User: What surface does this 65-residue minibinder have to cover on the CdvA-like coiled-coil domain-containing protein from Thermoprotei?

Target: MIITLDQLDKFVGQMIKDEYGRILGKLVMVYSNVSGEVESIELSINDAMYEGVPASRIKLTPDGLVVVPEWKVKALDIENKLDRVKKRLRATEDLYRKGTVPVHAYEELKRKLEVEFRNLKEEVKKVKELLRKRAGELEDLIIRLEKDLTNLQVLYMSNEFSEASYKIAADFLRNNRTKSLDEKRDVEKHLELISKLETEAGEIRQAAEAPQQTLTTPSTPATQSMPKAESPIQVQVVDT

Starting binder: GLEGLSRAEKREFFRKEFAELMERSEAALSSALFSGASREDRDRISDQILENFADFFDRVREAFS

Reply: The site spans a helical surface and the neighbouring strands and loops. All structures and binding outcomes here are computed, not measured. The starting binder has no reliable predicted placement. It serves as the reference until a better mutant replaces it.

User: Assess whether the binder edit F53N damages binding.

Reply: It does; predicted binding suffers. An aromatic ring in binder helix 2 becomes a small polar amide. Neither design has a dependable pose, so contacts cannot explain the loss.

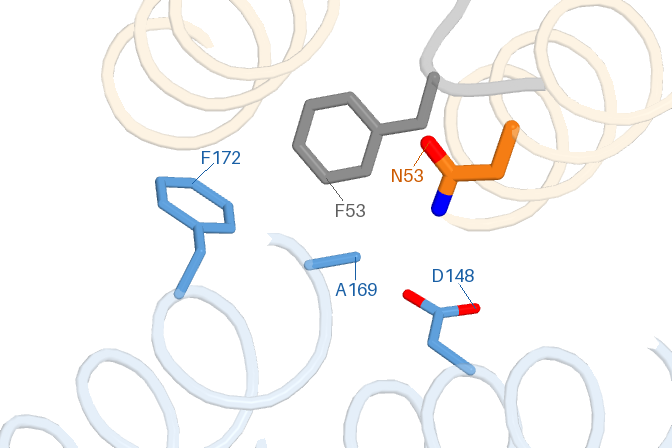
F53N near target D148, A169 and F172, with the old side chain gray, the new one orange and target residues blue. These views use one predicted model apiece and draw its polar contacts as dashes; the description keeps to bonds found in a majority of the models.

User: What's the effect of S25F with E26L?

Reply: Negative, as predicted. Both edits make binder helix 1 more hydrophobic, but its placement stays uncertain, leaving no contacts to interpret.

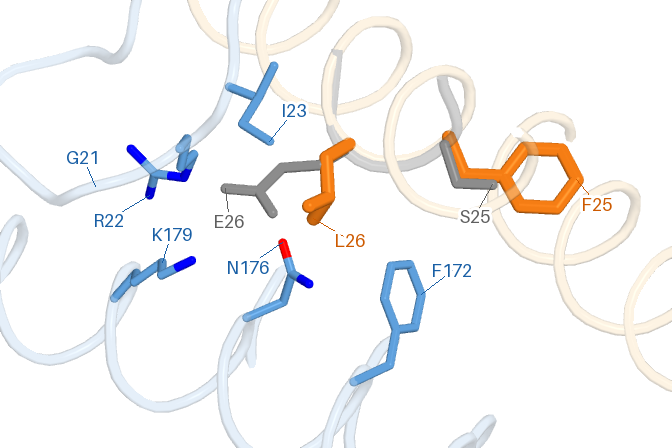
S25F and E26L near target R22, I23, F172 and K179.

User: Does D43E strengthen binding?

Reply: No, modelled binding gets weaker. This acid in binder helix 2 grows by one methylene, again with no trustworthy pose to show why that matters.

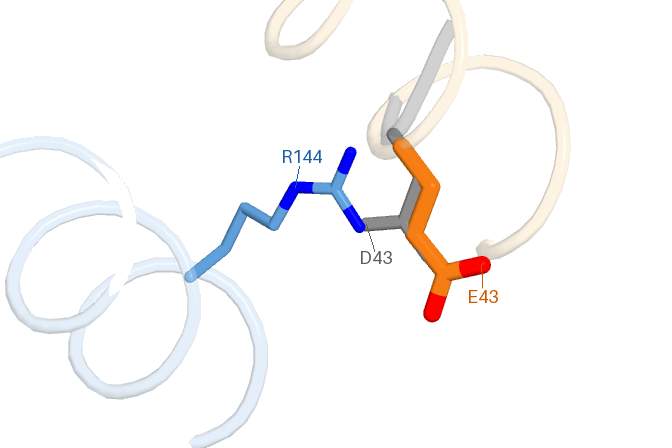
D43E beside target R144.

User: Would the mutant with E23I and F34Y outcompete the reference?

Reply: Yes, plausibly, and by a large predicted margin. The binder now takes a defined position. On its helix 1, the new isoleucine rests against target M15 and I23. The tyrosine lies against target D18, L24 and P69 and hydrogen bonds to D18. A nonpolar side chain thus meets a nonpolar patch and a hydroxyl meets an acid, though this mutant cannot apportion the credit. Both edits enter the reference.

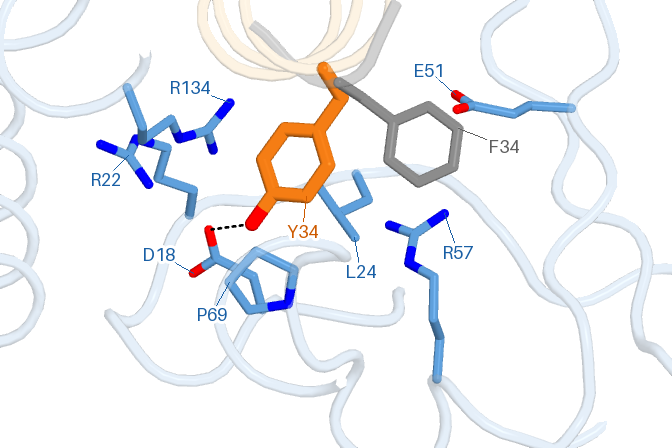
F34Y among target D18, L24 and P69.

User: Is the mutant with E26D and L33H a tighter or a looser binder?

Reply: Far looser in the prediction, with no settled pose. In the reference, binder E26 touches target R22, I23, F172 and N176, hydrogen bonds to the I23 backbone and forms a salt bridge with K179. Binder L33 meets target R134 and L138. Aspartate may fall short, or histidine may be too polar.

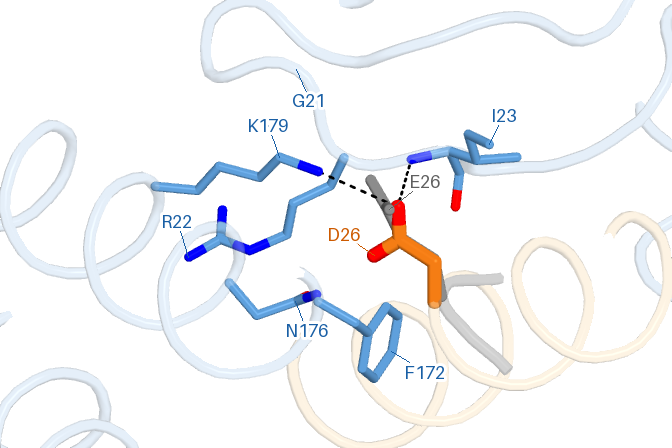
E26D near target I23, F172, N176 and K179.

User: Characterise the effect of E26W with L29Y.

Reply: Very unfavourable: computed binding drops and the placement becomes uncertain. Tryptophan cannot reproduce the salt bridge to target K179, and tyrosine adds bulk where binder L29 meets target F172. Either could be responsible.

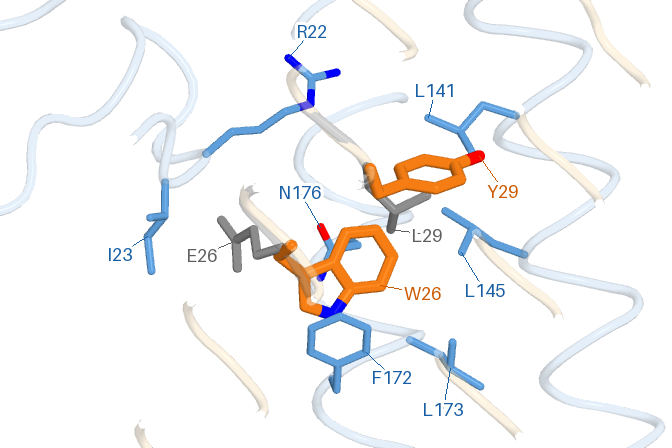
E26W and L29Y laid onto the earlier design's pose, near target I23, L141 and F172.

User: Assess whether L33V damages binding.

Reply: It does; predicted binding suffers badly, and no clear pose remains. Binder L33, in helix 1, leans on target R134 and L138, and its backbone hydrogen bonds to R134. Valine is also hydrophobic, so its shorter reach or its beta branching, which suits helices less, may be the problem.

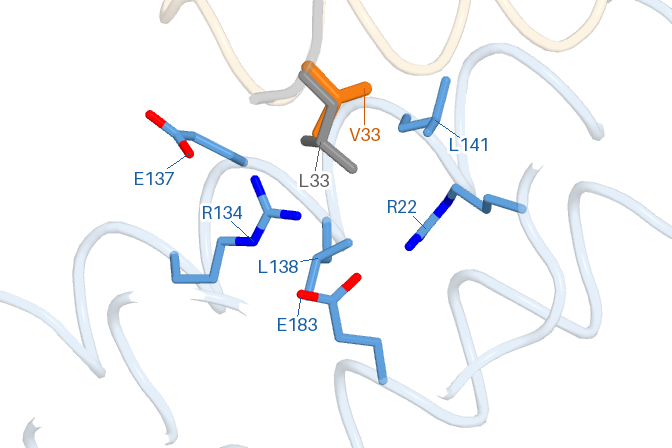
L33V near target R134, E137 and L138.

User: What's the effect of A54L?

Reply: Positive, in the model. The alanine in binder helix 2 touches only target F161, whereas leucine also reaches L155, probably burying more of this hydrophobic patch. A54L joins the reference.

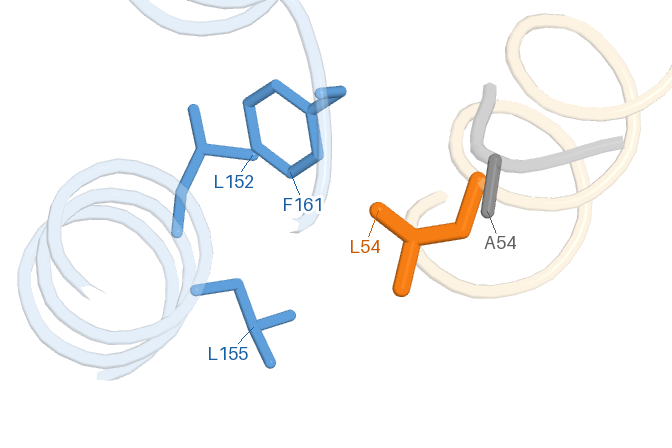
A54L beside target L152, L155 and F161.

User: Do R42L and L50K strengthen binding?

Reply: No, predicted binding gets much weaker, and the pose is unresolved. In the reference, binder R42 contacts target E137 and pairs with D140, while binder L50 grazes target D148, N151 and L152. Losing the salt bridge or putting a charge beside target L152 could each be costly.

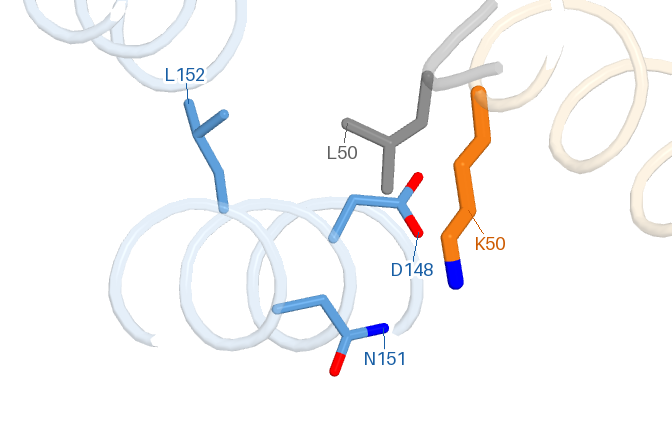
L50K near target D148, N151 and L152.

User: Would the mutant with R42Y and D47E outcompete the reference?

Reply: No, it is expected to lose. The tyrosine meets target L141 but gives up the bridge to D140. The glutamate escapes the like charge of target D148 but loses the bridge to R144 and has no lasting contact. Elsewhere, the binder gains some packing but loses hydrogen bonds to target R134 and E160. The lost polar pairings may outweigh the gains.

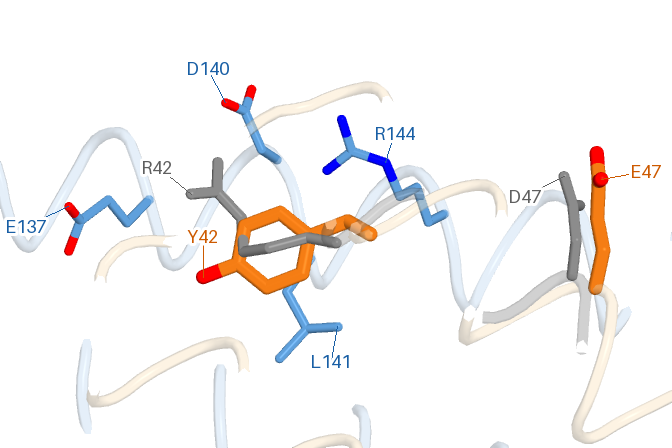
R42Y and D47E near target D140, L141 and R144.

User: Is the Y34F mutant tighter or looser than the reference?

Reply: Much looser, by prediction. Phenylalanine still meets target L24 and P69 but loses both the hydrogen bond and the packing with D18. Only the hydroxyl is removed, which suggests that its bond anchors the interface.

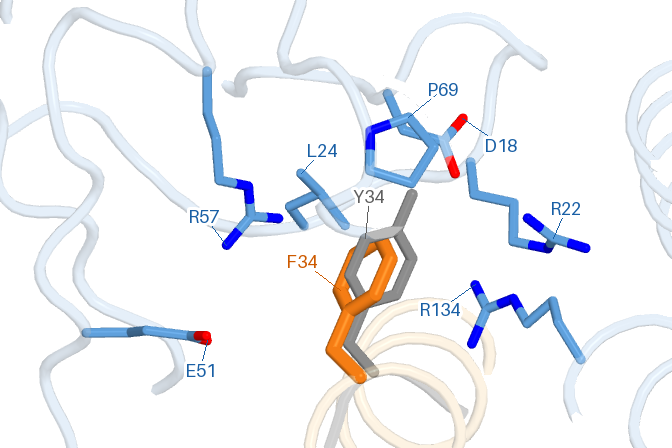
Y34F among target D18, L24 and P69.

User: Characterise the effect of Y34F together with R42Y.

Reply: Strongly unfavourable: modelled binding suffers, and the binder has no definite placement. The edits remove the groups that bond to target D18 and D140. Y34F is very harmful alone, so the share due to R42Y is unclear.

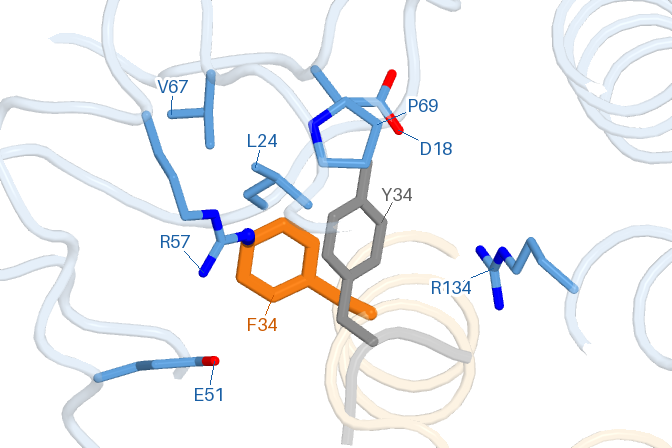
Y34F near target D18, L24, V67 and P69.

User: Assess whether L29F damages binding.

Reply: It does; computed binding falls sharply. The leucine in binder helix 1 sits against target F172, but with phenylalanine no reliable pose emerges. The mutant containing L29Y also fares badly, so there may be too little room for a ring.

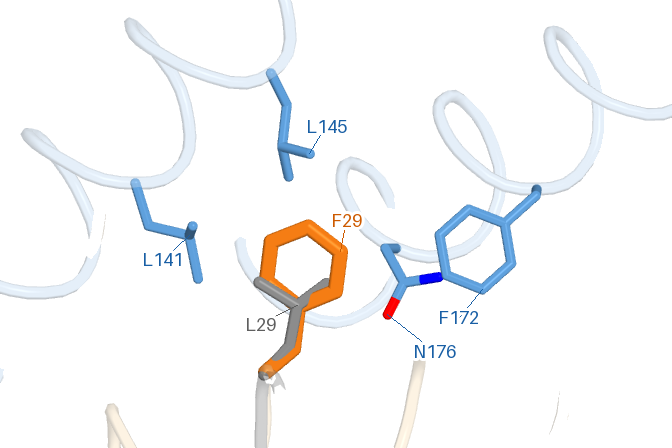
L29F near target L141, L145 and F172.

User: What's the effect of R39A with L54M?

Reply: Negative, the model predicts. In binder helix 2, alanine loses the arginine's contact with target D140. Methionine keeps the leucine's partners, target L155 and F161. The contacts point toward R39A, but a cost from the more flexible methionine cannot be excluded.

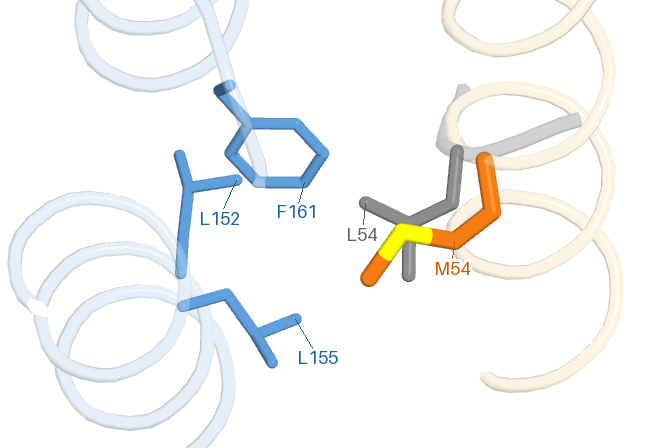
L54M beside target L152, L155 and F161.

User: Do A27M and S35R strengthen binding?

Reply: Yes, they strengthen predicted binding. Binder A27 only brushes target I23, L24 and I45, whereas methionine settles against all three and G25. Binder S35 has no stable partner, while arginine reaches target M49. The longer side chains plausibly close gaps between binder helix 1 and the target's strands. Neither is tested alone, and both enter the reference.

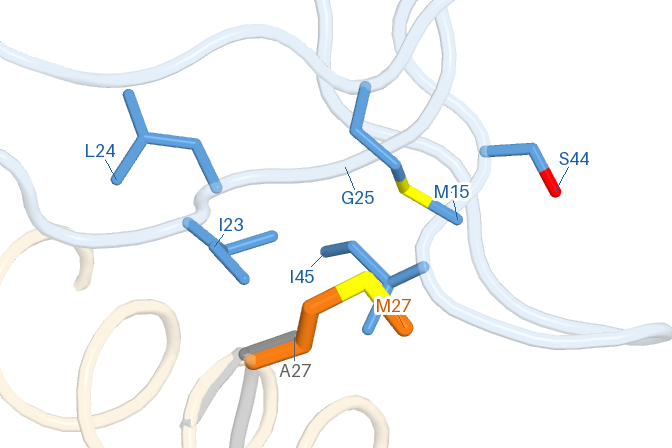
A27M near target I23, L24, G25 and I45.

User: Would the mutant with S46E and D47E outcompete the reference?

Reply: No, it is predicted to lose heavily. Binder position 46 adds a salt bridge to its contact with target R144, and position 47 keeps its own. Elsewhere, binder R39 gains a bridge to target D140, while packing against target I168 and N176 is lost. The contacts do not readily explain so large a drop, but extra salt bridges evidently guarantee nothing.

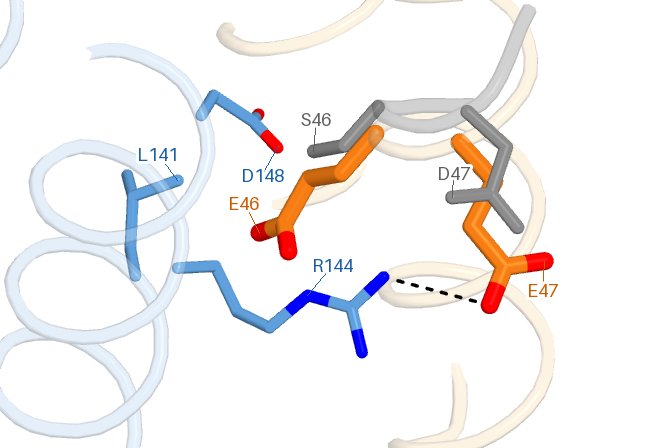
S46E and D47E near target L141, R144 and D148.

User: Is the mutant with M22L and V60E tighter or looser?

Reply: Tighter, as modelled. Leucine in binder helix 1 keeps the methionine's contact with target F172 but not I168. In helix 2, glutamate hydrogen bonds to target S165, where valine has no consistent partner. Among other shifts, binder R39 pairs with target D140, and binder S46 hydrogen bonds to target D148. These polar contacts may account for the gain, though neither edit is isolated. Both join the reference.

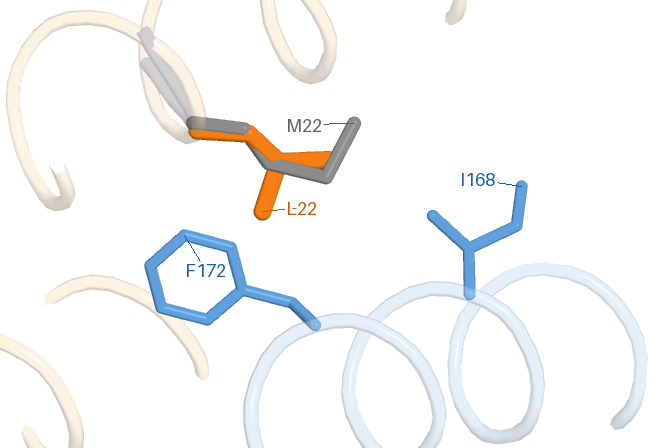
M22L beside target I168 and F172.

User: Characterise the effect of S25F with F53V.

Reply: Unfavourable: predicted binding suffers. Binder S25 rests on target F172, which the larger phenylalanine only skims. Binder F53 covers target A169 and F172, whereas valine merely brushes target L152. Poorer coverage of target F172 is a likely cause, through either edit.

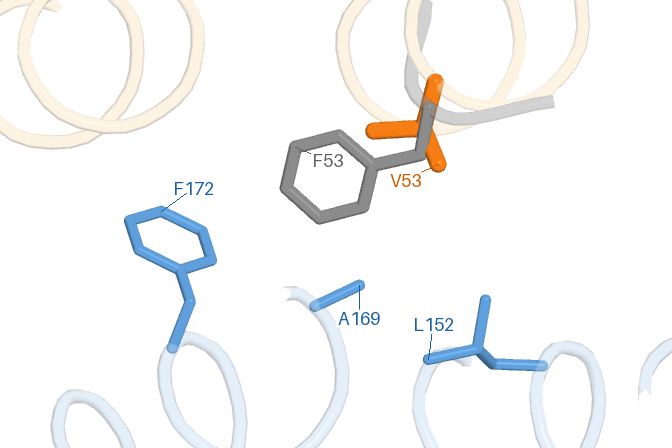
F53V near target L152, A169 and F172.

User: Which design comes out best, and what does this target want from a binder?

Reply: The best carries M22L, E23I, A27M, F34Y, S35R, A54L and V60E. It is predicted to bind far better than the start, with a confidently modelled interface.

Final binder: GLEGLSRAEKREFFRKEFAELLIRSEMALSSALYRGASREDRDRISDQILENFLDFFDREREAFS

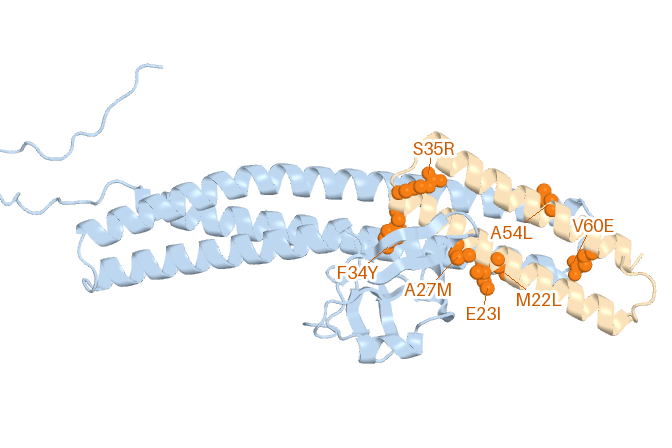
The whole final complex, with the target pale blue, the binder pale orange and side chains that differ from the start as orange spheres.

The predictions favour tyrosine at binder position 34, bonding to target D18, and leucines at binder positions 29, 33 and 54, near target F172, L138 and L155 respectively. Single edits support each of these choices.

Paired edits give less certain support to hydrophobic side chains at binder positions 23 and 27, around target I23, and to binder L22 and F53 against target F172. They also favour binder E26 facing target K179, R39 and R42 facing target D140, D47 facing target R144, and E60 facing target S165.

On the binder, the predictions argue against losing the hydroxyl at 34, placing a ring at 29, using valine at 33 or shrinking the ring at 53. Lysine at 50 is also suspect. Even swaps between aspartate and glutamate deserve caution, since every mutant containing one is predicted to bind worse.